# Designing a minibinder against a Trypanosoma Roadblock/LAMTOR2 protein

The target was a Roadblock/LAMTOR2 domain-containing protein from Trypanosoma, possibly a single domain of it. Its binding site combined a helical surface with the exposed edge of a β-strand.

Target sequence: MSRKAGETAMLEAAVVNECLHGAVGSGILAALLLDEEGVLLSSASSSEEYSYSRERTMIIAAIGNVWRASAQNDLAKSKITNELEPEALEQVLIDFGSKKLCAMSVGGKAILCLVGYQVEMGLLKLKTAAVQRRLDVHLRPALVAYK

Starting binder, 68 residues: MTKEERRRERRERALRALLKIAATFLKYLLKVPDGDRATAWLTMPDPDGEEPPEEIMITVDIPRPEED

At the outset, the binder's first helix laid a series of leucines against the target's helical surface, including M58, A62, A69 and S70. Its first strand paired with the target strand between E90 and D95, while binder helix, loop and strand gathered around target F96. All structures and binding outcomes described here were predicted by computation, and none was measured.

Round 1. I21K in the binder's first helix and L30N in the following loop together ranked better than the starting design. L30 had rested against target E55, I59 and F96, whereas asparagine only grazed E55 and K99; position 21 made no lasting contact in either form. The binder shifted, bringing its L18, A23 and F25 against target N65, F96 and M58, respectively. An amide may suit the charged neighbours better than leucine, but neither swap could be credited alone. Both entered the parent sequence, the best design so far and the basis for further swaps.

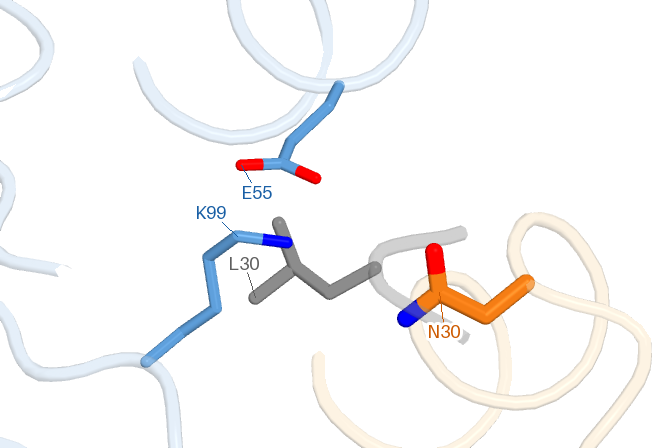
L30N near target E55 and K99, with the old binder overlaid on the new pose, the old side chain gray, the new one orange and target residues blue. Dashes in these pictures mark polar contacts in a single prediction; the text counts only contacts that most of the models share.

Round 2. R37E and A38T, in the binder's first strand, came out far behind in the prediction and were dropped. R37 had brushed target D95 and F96, and A38 had sat against F96. The variant could not be placed reliably on the target. Glutamate may have repelled D95, or branched threonine may have crowded the aromatic ring, but their effects were not separated.

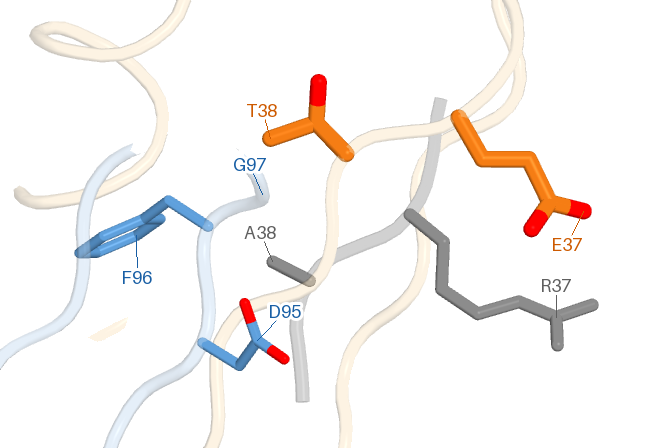
R37E and A38T near target D95, F96 and G97, with the variant overlaid on the earlier pose.

Round 3. T43N, further along that strand, ranked far worse and was rejected. T43 had formed backbone hydrogen bonds with target E90 and Q91 and leaned against E90; with asparagine, no dependable binding arrangement emerged. Threonine favours an extended backbone more than asparagine does, so the swap probably undermined strand pairing.

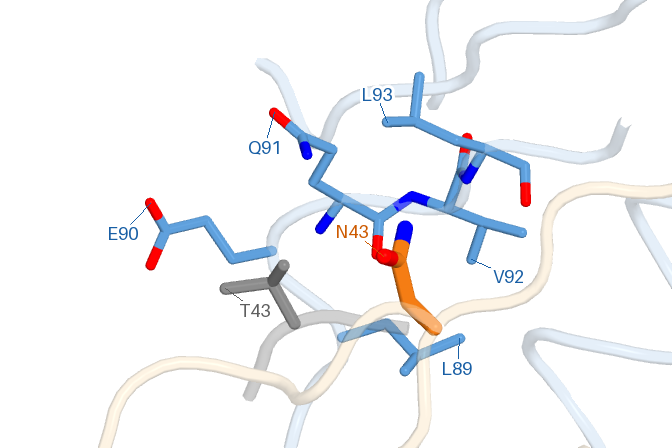
T43N beside target L89 through L93, with the variant overlaid on the earlier pose.

Round 4. With G35Q in the binder loop, predicted binding was stronger. Glycine had made no persistent contact, while glutamine reached target G97 and hydrogen-bonded to its backbone. This added polar attachment apparently outweighed a lost contact between binder M44 and target E87. The swap joined the parent sequence.

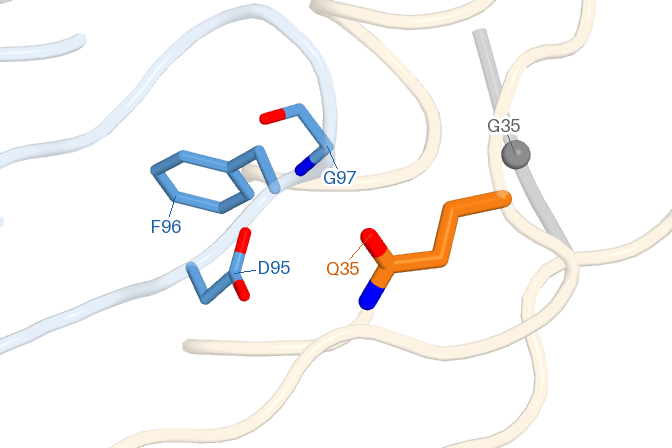
G35Q with target D95, F96 and G97.

Round 5. P45I, in the binder's first strand, came out ahead in the prediction. Proline had touched target A88, L89 and E90, but it lacks the backbone NH used in strand pairing. Isoleucine kept the E90 contact and formed a backbone hydrogen bond with A88, plausibly helping by lengthening the paired segment. The swap was kept, although binder Q35 lost its bond to G97, and binder L18 and A38 drew away from target V66 and F96.

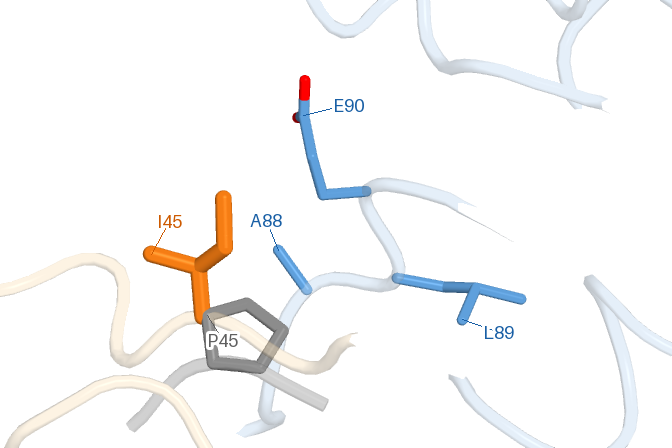
P45I alongside target A88, L89 and E90.

Round 6. N30M in the binder loop made the modelled interaction much weaker. The hydrogen bond from N30 to target K99 gave way to methionine contact with F96, and the binder shifted, gaining some helix contacts but parting its L26 from target E55. Together with the earlier replacement of leucine, this suggested that a small polar group suited position 30 better than a hydrophobic one. Asparagine stayed.

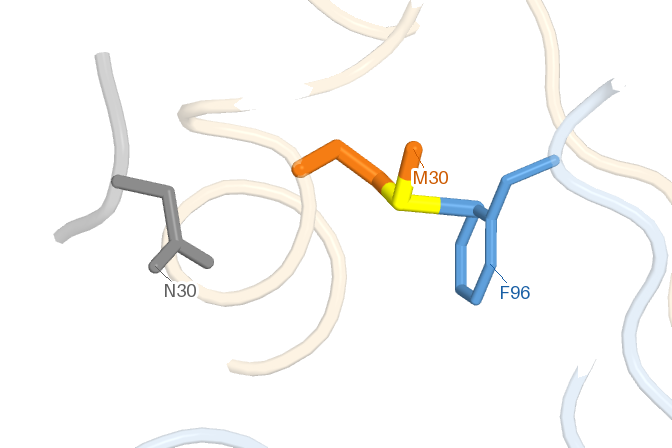
N30M near target F96, with the old binder overlaid on the new pose.

Round 7. K27L in the binder helix, combined with V32E in the loop, ranked far worse. Neither position held a steady contact with the target before or after. Elsewhere, binder D34 lost a hydrogen bond to target S98, while binder A38 and M44 gained contacts with F96 and A88. A disturbed loop was one possible cause, but this round could not apportion the loss, and both swaps were discarded.

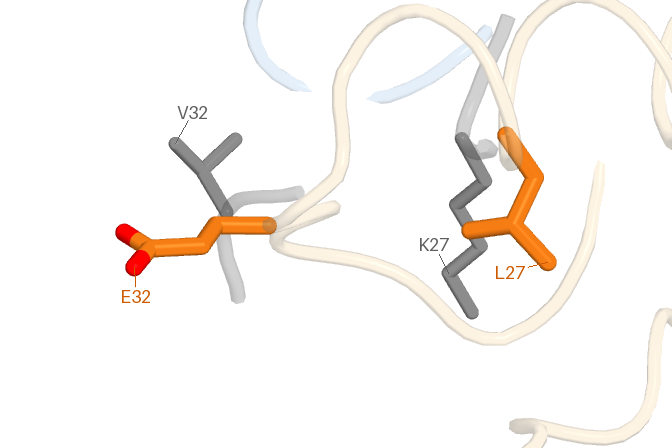
K27L and V32E, with no target residue close enough to draw.

Round 8. Predicted binding was weaker after M44V in the binder's first strand. Methionine had spanned target S70, E87 and L89, whereas valine only skimmed E87, A88 and L89. The binder moved, and its L26 left target E55 and M58. Valine generally suits strands, but it seemed too short to bridge the target's helix and strand, so M44 was retained.

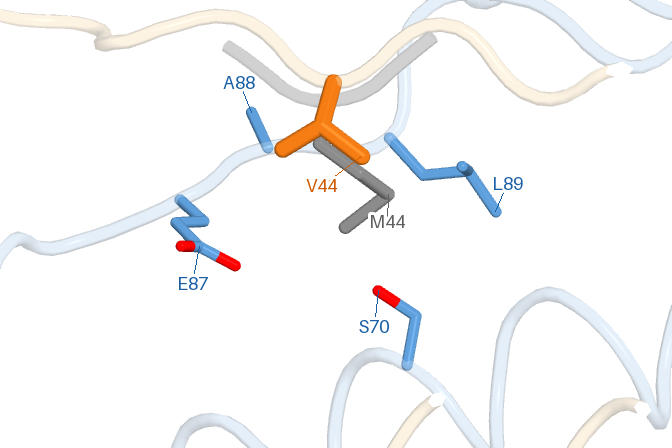
M44V among target S70, E87, A88 and L89.

Round 9. A14R, in the binder helix, ranked about the same as the parent sequence. Alanine had not engaged the target, while arginine formed a salt bridge with target D74. Binder L19 and A38 also gained contacts with I94 and F96. A surface salt bridge may barely repay the cost of shedding water and ordering a long side chain. The swap was not adopted.

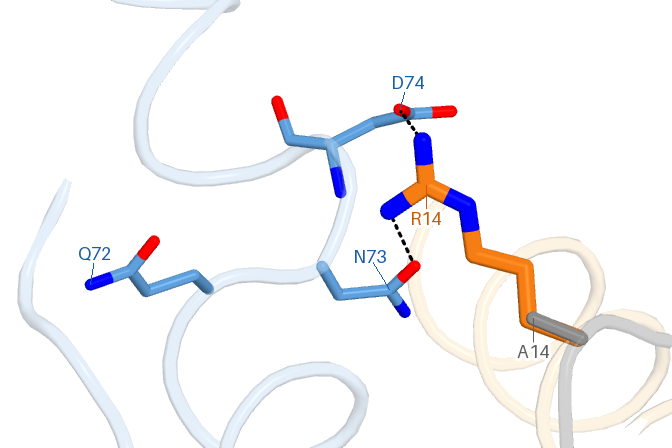
A14R near target Q72, N73 and D74.

Round 10. The modelled interaction got stronger with A23G in the binder helix. Alanine had pressed against target F96, which glycine scarcely reached. Meanwhile, binder A22 met target M58, and binder Q35 gained contact with F96 and a hydrogen bond to the backbone of D95. Glycine usually costs helix stability, but removing a methyl group here may have let neighbouring residues settle closer. G23 was carried forward.

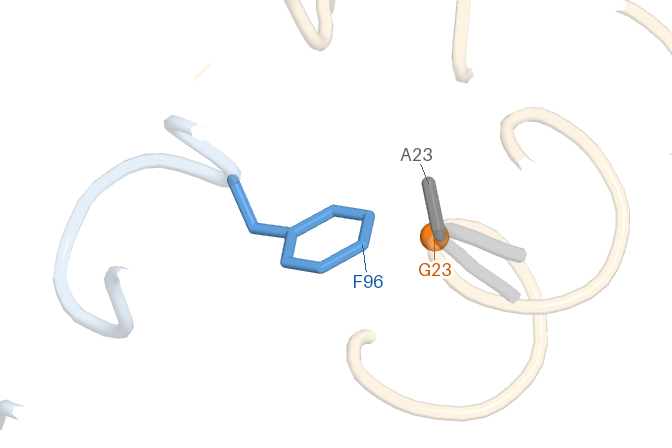
A23G beside target F96.

Round 11. K27L, now alone, came out far behind in the prediction and was rejected. Neither lysine nor leucine at this helix position engaged the target consistently, and the only contact lost was between binder L19 and target F96. The contacts did not readily explain so large a decline.

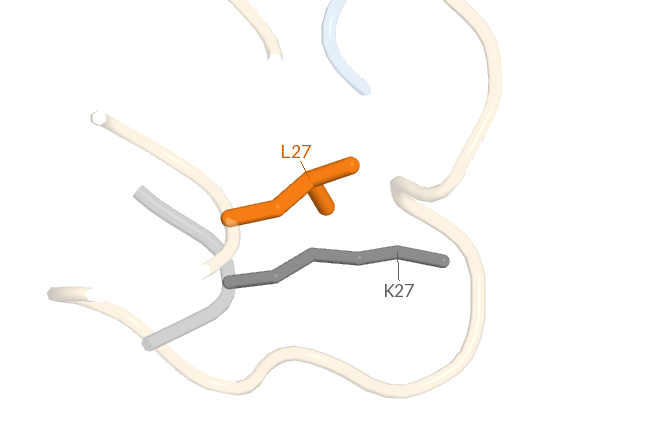
K27L, with no target residue within drawing distance.

Round 12. V60I, in the binder's second strand, left predicted binding much weaker. Neither side chain had a stable target contact, yet binder L19 lost target F96, and binder A22 lost both M58 and F96. Binder D48 also approached the similarly charged target E85. The extra bulk may have altered the binder's own packing and displaced its helix. The parent sequence kept valine.

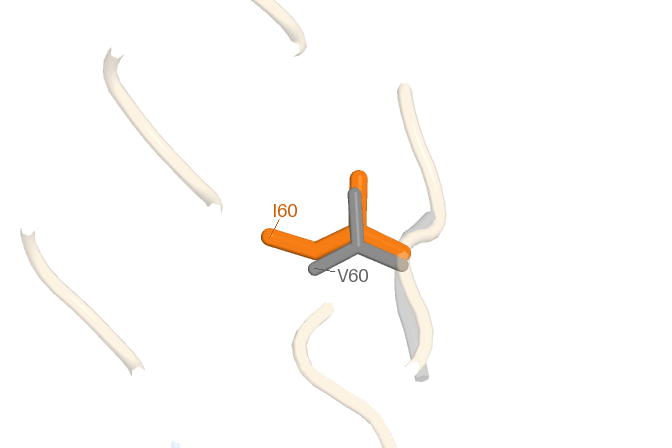
V60I, with no target residue near enough to show.

Round 13. The binder helix swap A22E ranked far worse and was discarded. Alanine had nestled against target M58 and F96, while glutamate made only glancing contact with A62. Binder L29 also lost target R54 and E55, and N30 lost its hydrogen bond to K99. A larger, charged side chain probably could not be accommodated in this tight hydrophobic spot.

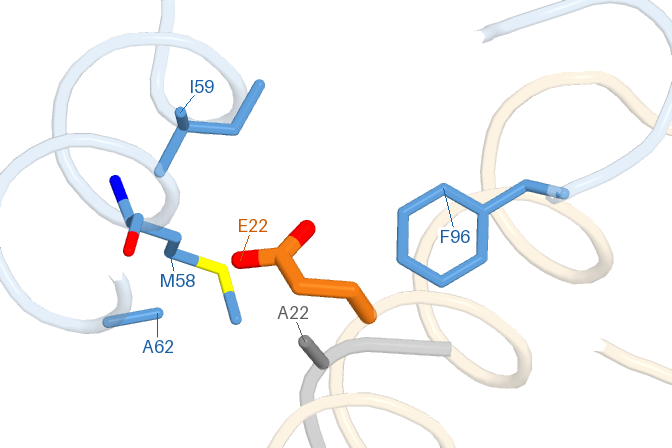
A22E with target M58, I59, A62 and F96.

Round 14. K27L in the binder helix and P47L in the loop after the first strand together came out behind in the prediction. Position 27 again stayed clear of the target. P47 had lightly touched target P86 and A88; leucine settled against both and made a backbone hydrogen bond with P86. K27L alone had done greater harm to the same parent sequence, so P47L may have offset part of it. P47L was not tested alone, and neither swap was kept.

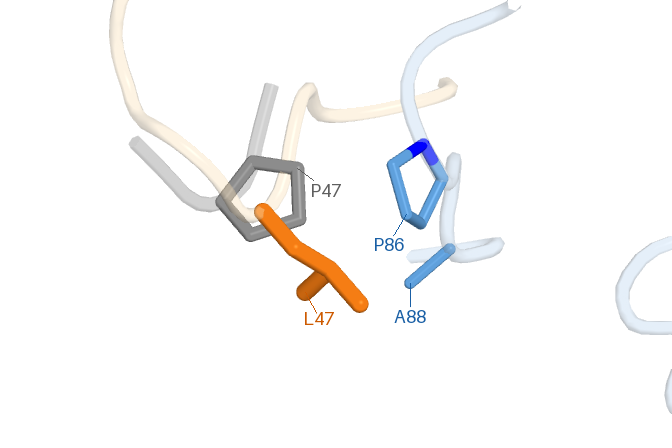
P47L beside target P86 and A88.

Round 15. With A17K in the binder helix, predicted binding was essentially unchanged. Neither residue made sustained contact with the target, although binder Q35 lost its hydrogen bond to the backbone of target D95. The position probably faced solvent, where lysine is easily tolerated. The parent sequence stayed as it was.

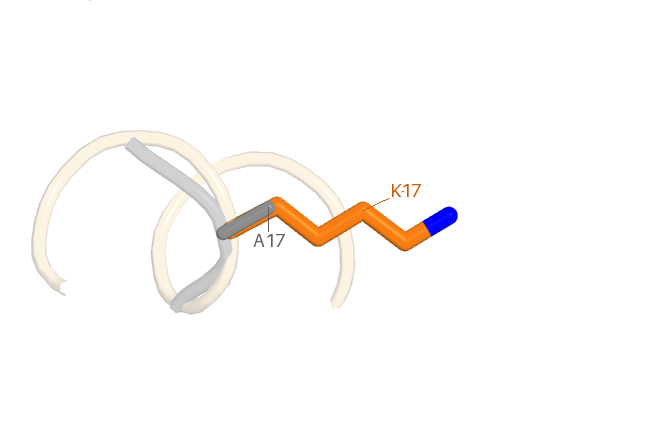
A17K, with no target residue close enough to appear.

Round 16. The modelled interaction got weaker with D34K in the binder loop. Aspartate had fitted against target G97 and S98, hydrogen-bonding to both the backbone and side chain of S98. Lysine kept none of these contacts, and binder Q35 lost its bond to D95. A short hydrogen-bond acceptor apparently suited this target loop better than a long, positive donor, and D34 was retained.

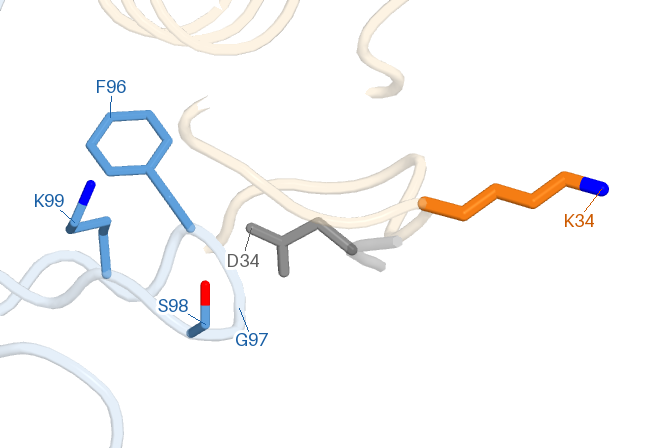
D34K near target F96, G97, S98 and K99.

The best design was the parent sequence established in round 10, carrying I21K, A23G, L30N, G35Q and P45I. It ranked far better than the starting binder, and its interface was predicted with confidence.

Final sequence: MTKEERRRERRERALRALLKKAGTFLKYLNKVPDQDRATAWLTMIDPDGEEPPEEIMITVDIPRPEED

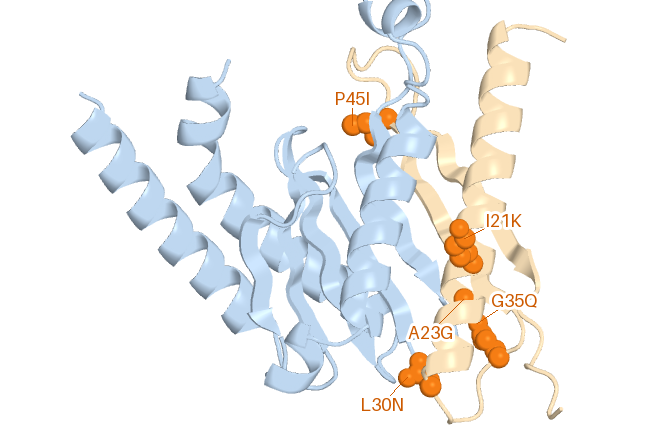
The whole final complex, with the target pale blue, the binder pale orange and side chains that differ from the start as orange spheres.

The predictions favoured a binder that paired with the target's strand edge while covering the hydrophobic surface beside it. Binder T39, W41, T43 and I45 supplied backbone hydrogen bonds between target A88 and D95, with strand-forming, β-branched residues preferred at 43 and 45 and a long methionine at 44. On the binder helix, L15 and L18 covered target V66, while L19, A22, F25 and L26 covered the patch formed by M58 and F96. Small residues fared best at 22 and 23. In the binder loop, polar side chains were favoured: N30 for target K99, D34 for S98 and Q35 for the backbone around F96.

The predictions argued against glutamate at binder position 22, a hydrophobic residue at 30, lysine at 34, asparagine at 43, valine at 44 and the R37E/A38T pair. They also favoured keeping binder K27 and V60, where swaps were costly even though neither residue held a steady contact with the target.